# Nanobody design against a Clostridia riboflavin kinase

Target, riboflavin kinase from Clostridia (possibly a single domain): MKEQFSFTGRVIEGHHLGHTLGFPTANIVVTPGERVPSFGVYAAWVTLPDGSRHAAVTNLGVRPTVEEAGALWVESYLLDFSGDLYGQELTVTLCHFLRPEQRFPSVEALRQAIAKNADEARALLLGEKETPASEDP

Starting nanobody, numbered sequentially along the chain: EVQLVESGGGLVQAGGSLGLSCSASGLLLSFYTAGWYRQAPGKQREFVARITGGGSTNYADTVKGRFTISRDNAKNTVYLQMNSLKPEDTAVYYCSSDAPFMGPYWGQGTLVTVSS

Modelled complex:
């Protein structure tokens, strides 16, 4: 049986840029177990305290702003969700690796990359077709 | 391209004060968590202070009450005011910034030397 990586933690304040750009994130900091998957961006499921489950684009990595050495930064943009998750306990289950972490030359490049990852996650987790690039706004 | 540039380092006597600045280009620090780290010779880089996009601040225990982090959004600049400096505060001070789904950015560092 193939083990799935799941992380549980309480949502903390993260970057305000995501909210401003239309992809707010729910961020948790977790202590790693014995095995840690590759750092990067995943299509993932996020489970809320009420048991509901949402498709997400999740970044797994480390951040200099996290004081605990070796702690994992798990940053999830929940698709088709609106609401304030601050302080709530979430479980994030990684499903499909999409790309490694990247640096971007601009905020617009970042926005485009996250939008693409969201389309990929919808296709993989929800069975939705990706919209051709020439037809997007 | 993203750049973080520290300035304000130098030599100061113990008990004195020094202000550091970190200017950013290519990103808006007001949306990012930004912070200061320091590295003394032969030691690992350690956390000093951070300020979130929402303005919440955190400090290492060793600097609480002496150091203050602040941000000027109009100048896209983060500051570290260091008071009551001690010889053990001697280090290269680095500015960093986190952004969603991106690896962290680091400045080149500015040397602070506190003489006894």
């Amino acid at each position: 049986m193939k083990e799935q990586f799941s992380f549980t933690g309480r949502v903390i304040e993260g970057h305000h840029l995501g909210h401003t750009l239309g992809f707010p994130t729910a961020n948790i900091v977790v202590t790693p177990g014995e095995r840690v998957p590759s750092f990067g961006v995943y299509a993932a499921w996020v489970t809320l305290p009420d048991g509901s489950r949402h498709a997400a684009v999740t970044n797994l990595g480390v951040r200099p702003t996290v004081e605990e050495a070796g702690a994992l930064w798990v940053e999830s943009y929940l698709l088709d969700f609106s609401g304030d998750l601050y302080g709530q306990e979430l479980t994030v289950t990684l499903c499909h690796f999409l790309r490694p972490e990247q640096r971007f030359p601009s905020v617009e490049a970042l926005r485009q990359a996250i939008a693409k990852n969201a389309d990929e996650a919808r296709a993989l987790l929800l069975g939705e077709k990706e919209t051709p690039a020439s037809e997007d706004p | 391209e993203v750049q973080l540039v520290e300035s304000g380092g130098g030599l100061v006597q113990a008990g004195g004060s020094l202000g550091l600045s970190c200017s950013a280009s290519g990103l808006l620090l007001s949306f990012y968590t930004a912070g200061w780290y320091r590295q003394a010779p032969g030691k690992q880089r350690e956390f000093v202070a951070r300020i979130t996009g929402g303005g919440s601040t955190n400090y290492a225990d060793t600097v609480k009450g002496r150091f203050t982090i602040s941000r000027d959004n109009a100048k896209n600049t983060v500051y570290l005011q260091m008071n009551s400096l001690k010889p053990e505060d001697t280090a290269v001070y680095y500015c960093s910034s986190d952004a969603p789904f991106m690896g962290p950015y680091w400045g080149q560092g500015t040397l602070v030397t506190v003489s006894s």

All structures and binding effects here were inferred by computation, not observed.

Candidate 1. T52V in CDR2 and S96R in CDR3 were made on the starting nanobody, which had no reliable pose and so no assignable contacts. Against the target, the variant was predicted to perform worse. It also lacked a reliable pose, leaving the decline unexplained, and the start remained the working design.

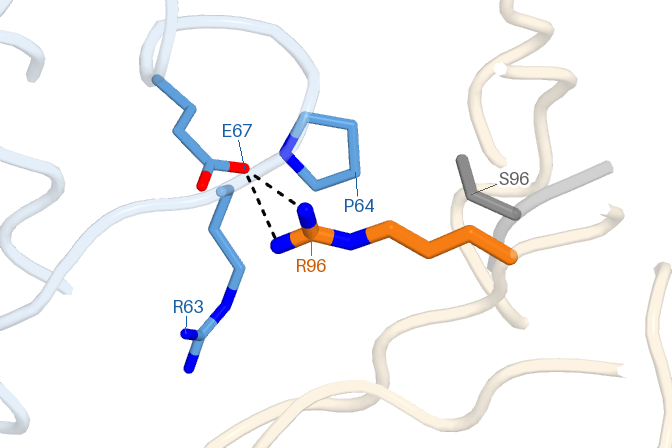
S96R near target R63, P64 and E67, with the old side chain gray, the new one orange and target residues blue. Only one of the repeated predictions is pictured each time, with dashes for its possible hydrogen bonds; the text goes by what most predictions agree on, which may be fewer bonds.

Candidate 2. F31E and Y32F in CDR1, G53S in CDR2 and A99G in CDR3 replaced residues with no established contacts. In terms of predicted binding, they made the nanobody far superior, and this became the working design. A credible pose appeared: binder E31 lay against target V107 and hydrogen-bonded to its backbone, while binder F32 covered target P105, S106 and V107. Binder S53 and G99 only grazed the target. CDR1 may have supplied an anchor, with a carboxylate suited to the exposed backbone at a helix start, but no mutation was tested alone.

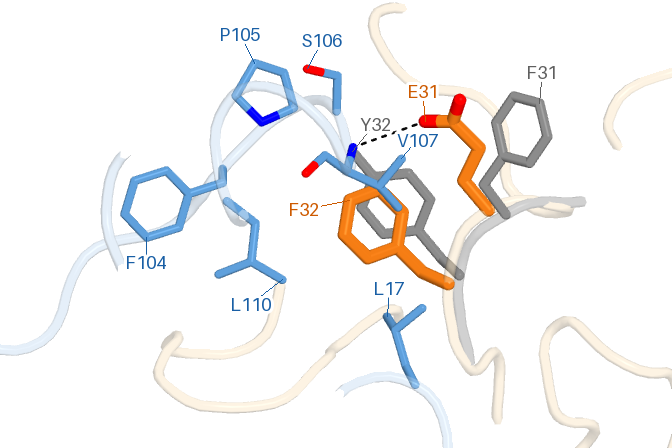
Y32F and F31E near target P105, S106 and V107, with the old binder overlaid on the new pose.

Candidate 3. E31S was combined with F101I, M102S and P104L in CDR3. Binder E31 had held target V107, and binder F101 had filled a pocket including target T25, V57, Y77 and I114. Binder M102 had rested on target F104 and L110, and binder P104 had brushed target R103. The mutant was classified as strongly affinity-reducing in the prediction and was dropped. Its pose became uncertain, plausibly because both the CDR1 and CDR3 contacts were disturbed.

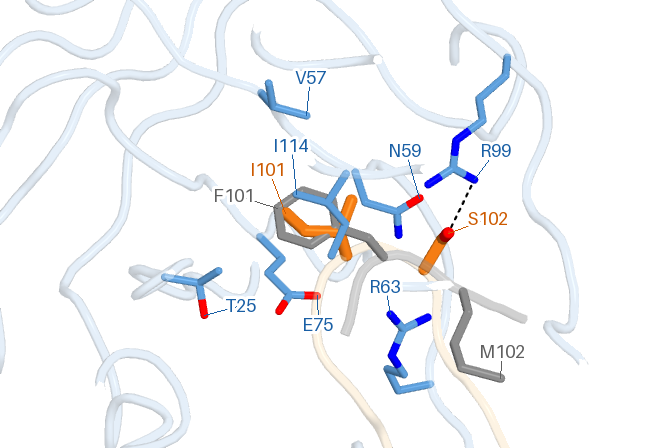
F101I and M102S with target T25, V57, R63, E75 and I114.

Candidate 4. G26N, F32Q, M102I and P104F came next. Binder G26 had skimmed target P105, binder F32 had covered target P105 to V107, and binder M102 and P104 had sat by target F104 and R103, respectively. The variant was predicted to perform far worse than the working design and was discarded. No dependable pose remained. Replacing a ring with polar glutamine may have cost nonpolar packing, though the other mutations could also have been responsible.

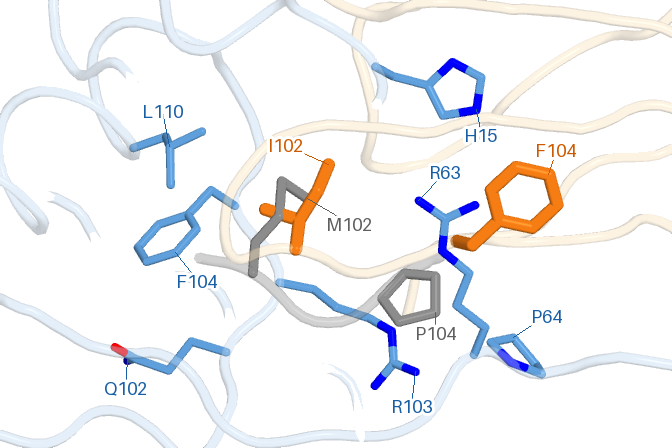
M102I and P104F with target R63, R103, F104 and L110.

Candidate 5. E31S and P104F changed the binder's hydrogen-bond partner for target V107 and the proline beside target R103. For binding the target, the pair was expected to be far inferior to the working design, which was retained. The model could not place the variant confidently. Serine may have been too short to reach the target backbone, or the loop may have needed proline's rigidity.

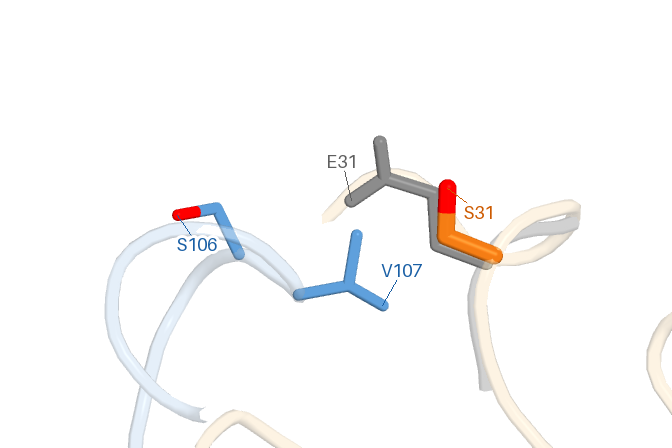
E31S beside target S106 and V107, overlaid on the earlier pose.

Candidate 6. F101L and G103D altered the binder's pocket residue and a glycine that shared a backbone hydrogen bond with target Q102. The predicted classification was affinity-enhancing, and the mutant became the working design. Binder L101 still touched target V57, N59, E75 and I114 and kept the backbone bonds to target E75 and R99, so the pocket apparently did not require a ring. Binder D103 kept the bond to target Q102 and formed a salt bridge with target R103, despite sitting near the like charge of target E101. Binder P104 also gained a backbone bond to target R103. Either mutation could have driven the gain.

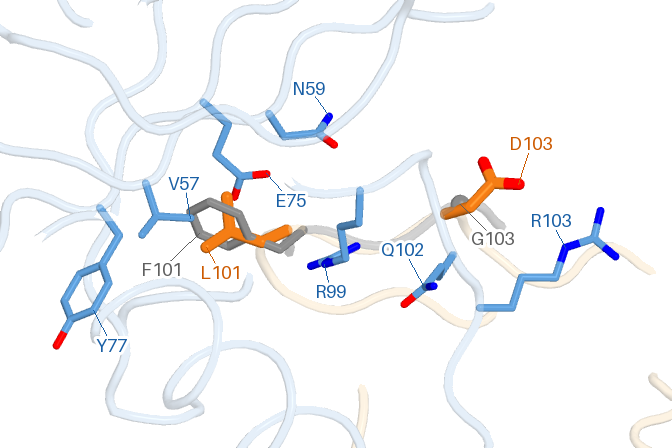
F101L and G103D with target V57, N59, E75, Q102 and R103.

Candidate 7. G54D and N58D were made in CDR2, where binder G54 had grazed target T20 and binder N58 had no lasting contact. The variant was predicted to perform on par with the working design and was not adopted. Neither aspartate found a new partner, probably because this loop lay at the edge of the interface. The salt bridge from binder D103 disappeared with no evident net cost.

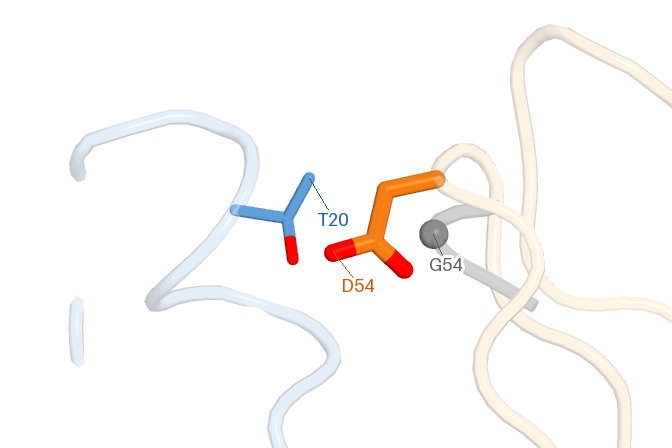
G54D beside target T20.

Candidate 8. F32L, S53K, L101V and P104V were introduced together. Binder F32 had covered target P105 to V107, binder S53 had brushed target T20, binder L101 had occupied the pocket, and binder P104 had bonded to target R103. In terms of modelled binding, the result was far inferior, and the working design stayed. The pose was no longer reliable. Smaller side chains at binder positions 32 and 101 may have left gaps, and the proline was again missing.

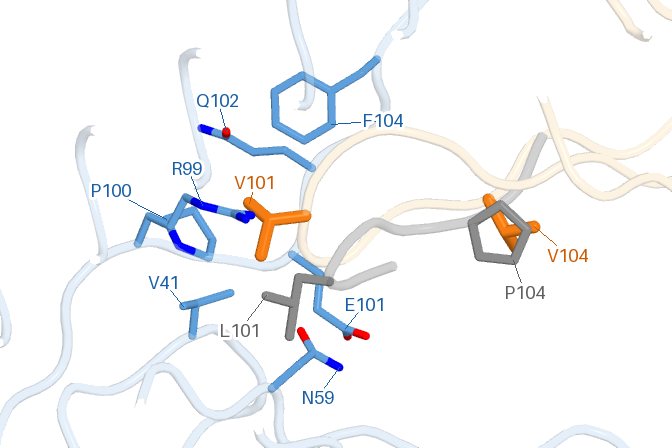
L101V and P104V with target V41, N59, R99, Q102 and F104, overlaid on the earlier pose.

Candidate 9. The mutations were F32T, P100V, M102L and D103W. Binder F32 had lain on target P105 to V107, and binder P100 against target L17, G18, L21 and L110. Binder M102 and D103 had together lined target E101 to F104. The mutant was computed to be strongly affinity-reducing and was set aside. It had no trustworthy pose, perhaps because several closely fitted contacts changed shape at once.

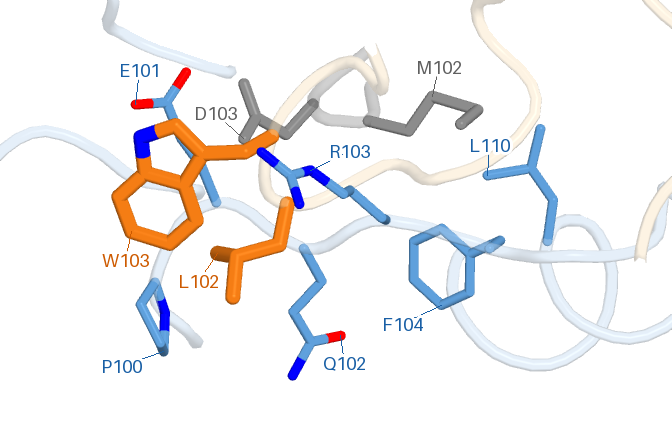
D103W and M102L with target E101, Q102, R103, F104 and L110, overlaid on the earlier pose.

Candidate 10. D98E and Y105G changed a binder aspartate that just reached target L17 and a tyrosine lying across target R103, F104 and P105. Against the target, the variant was expected to perform far worse, and the working design was kept. No convincing pose emerged. Removing the tyrosine ring was an obvious possible cost, but lengthening the aspartate could also have mattered.

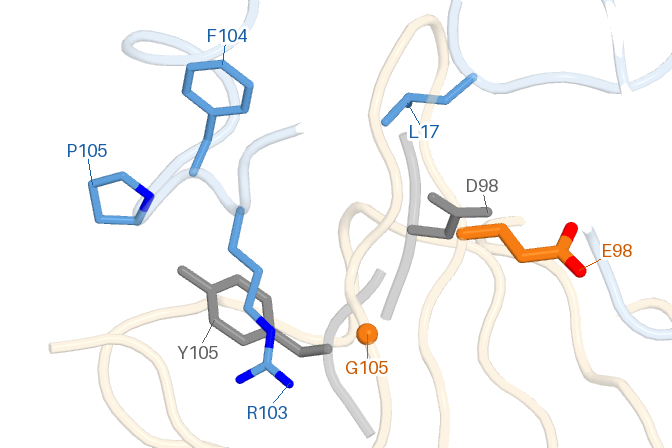
D98E and Y105G with target L17, R103, F104 and P105.

Candidate 11. N58G and D98G removed two binder side chains, the first without a stable contact and the second grazing target L17. Predicted binding was far inferior to that of the working design, so neither was kept. The pose survived and neither glycine made a lasting contact, while binder P100 lost target L110 and binder Q44 lost target A69. These small shifts hardly explained the drop. Since N58D had been tolerated, binder D98 may have helped shape CDR3, though glycine at 58 could also have loosened the fold.

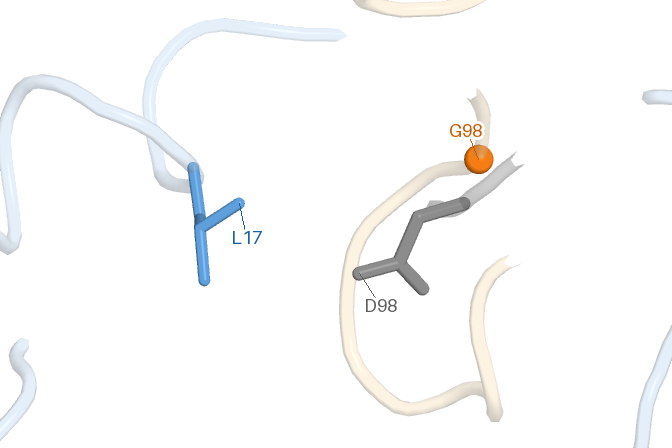
D98G beside target L17.

Candidate 12. G99L and D103P replaced a binder glycine lightly touching target L17, L21 and L110 and the aspartate paired with target R103. The mutant was classified as affinity-enhancing in the prediction and became the working design. Binder L99 settled against target V107 and L110. Binder P103 rested on target E101 and R103, without the salt bridge or the backbone bond to target Q102. Leucine probably filled nonpolar space, while proline may have stiffened the loop and relieved charge repulsion. Their contributions were not separated.

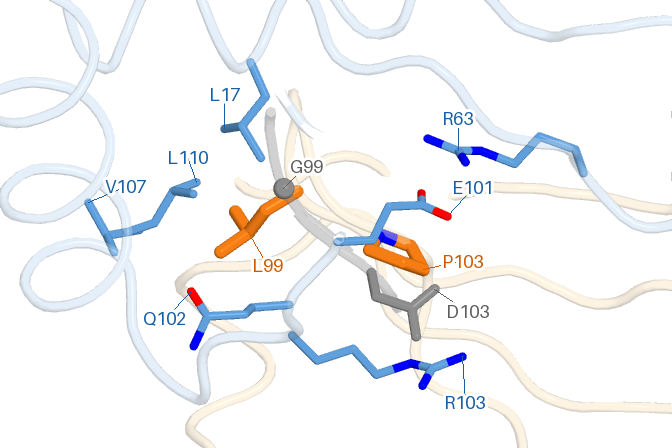
D103P and G99L with target E101, Q102, R103, V107 and L110.

Candidate 13. F32Y and L101E altered the binder ring on target P105 and S106 and the leucine now touching target F23, T25, E75 and I114. The variant was predicted to perform far worse than the working design and was dropped. Its placement became uncertain. Burying a carboxylate in a largely nonpolar pocket beside target E75 was probably costly, although the restored tyrosine could have contributed.

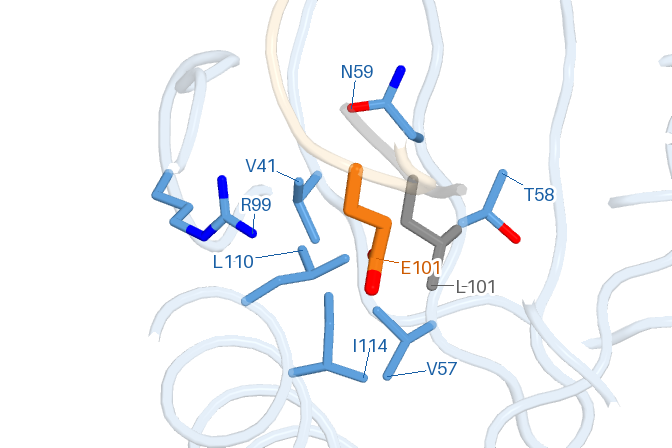
L101E with target V41, V57, N59, L110 and I114, overlaid on the earlier pose.

Candidate 14. D98K and L101I changed the binder aspartate skimming target H15, L17 and R63, along with the pocket leucine. For binding the target, the pair was modelled as far inferior and was not carried forward. Yet binder K98 touched target H15 and formed a salt bridge with target E75, and binder I101 still occupied the pocket. Binder M102 lost a backbone bond to target R63, and binder V2 lost target P105. The new contacts may not have compensated for a distorted loop.

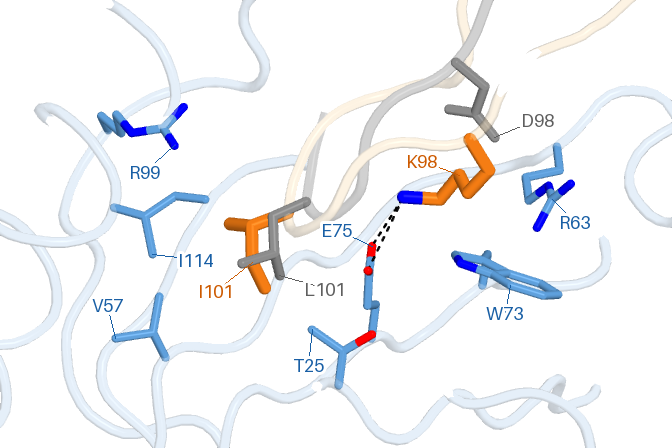
L101I and D98K with target T25, V57, R63, E75 and I114.

Candidate 15. D98S, P100T, L101V and P103T all fell in CDR3. Binder D98 had made only glancing contacts, binder P100 had sat on target L17, L21 and F23, binder L101 in the pocket, and binder P103 on target E101 and R103. The predicted classification was strongly affinity-reducing, and the working design stood. No reliable pose was found, possibly because losing two prolines loosened the loop while valine underfilled the pocket.

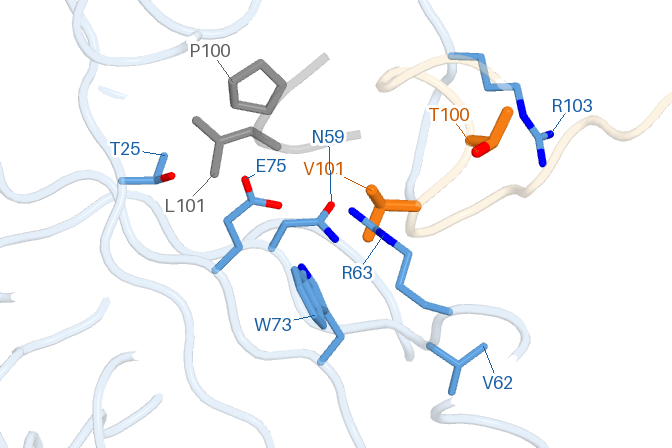
L101V and P100T with target T25, N59, R63 and E75, overlaid on the earlier pose.

Candidate 12 was the best overall, with a confidently modelled interface and far better predicted binding than the start. It carried F31E, Y32F, G53S, A99L, F101L and G103P.

Final sequence: EVQLVESGGGLVQAGGSLGLSCSASGLLLSEFTAGWYRQAPGKQREFVARITSGGSTNYADTVKGRFTISRDNAKNTVYLQMNSLKPEDTAVYYCSSDLPLMPPYWGQGTLVTVSS

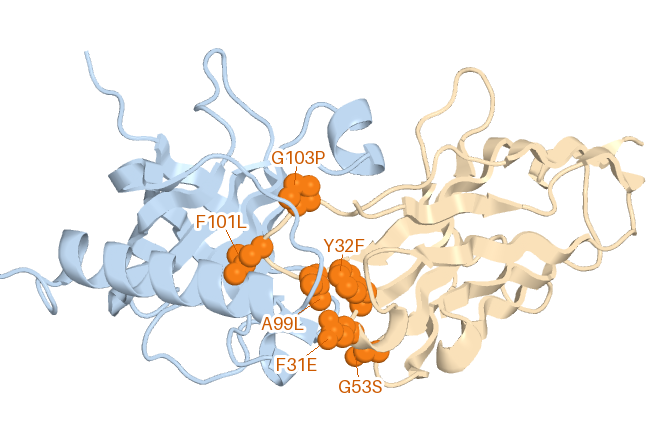
The final complex, with the target pale blue, the binder pale orange and side chains differing from the start as orange spheres.

The predictions favored a largely nonpolar, proline-rich CDR3. Binder L99 covered target V107 and L110, binder P100 met target L17, L21 and F23, and binder L101 filled the pocket by target F23, T25 and I114. Binder M102, P103, P104 and Y105 followed the target loop from E101 to P105, with hydrogen bonds to target R63, R103 and F104. In CDR1, the favored pair was glutamate at 31 for the target V107 backbone and phenylalanine at 32 over target P105 and S106.

The predictions disfavored β-branched or acidic residues at binder 101 and every tested replacement of binder E31, F32, D98, P100, M102, P104 or Y105, although all of these came in combination with other mutations. Extra acidic residues in CDR2 brought no predicted gain, and close nonpolar fit and loop shape appeared to matter more than salt bridges.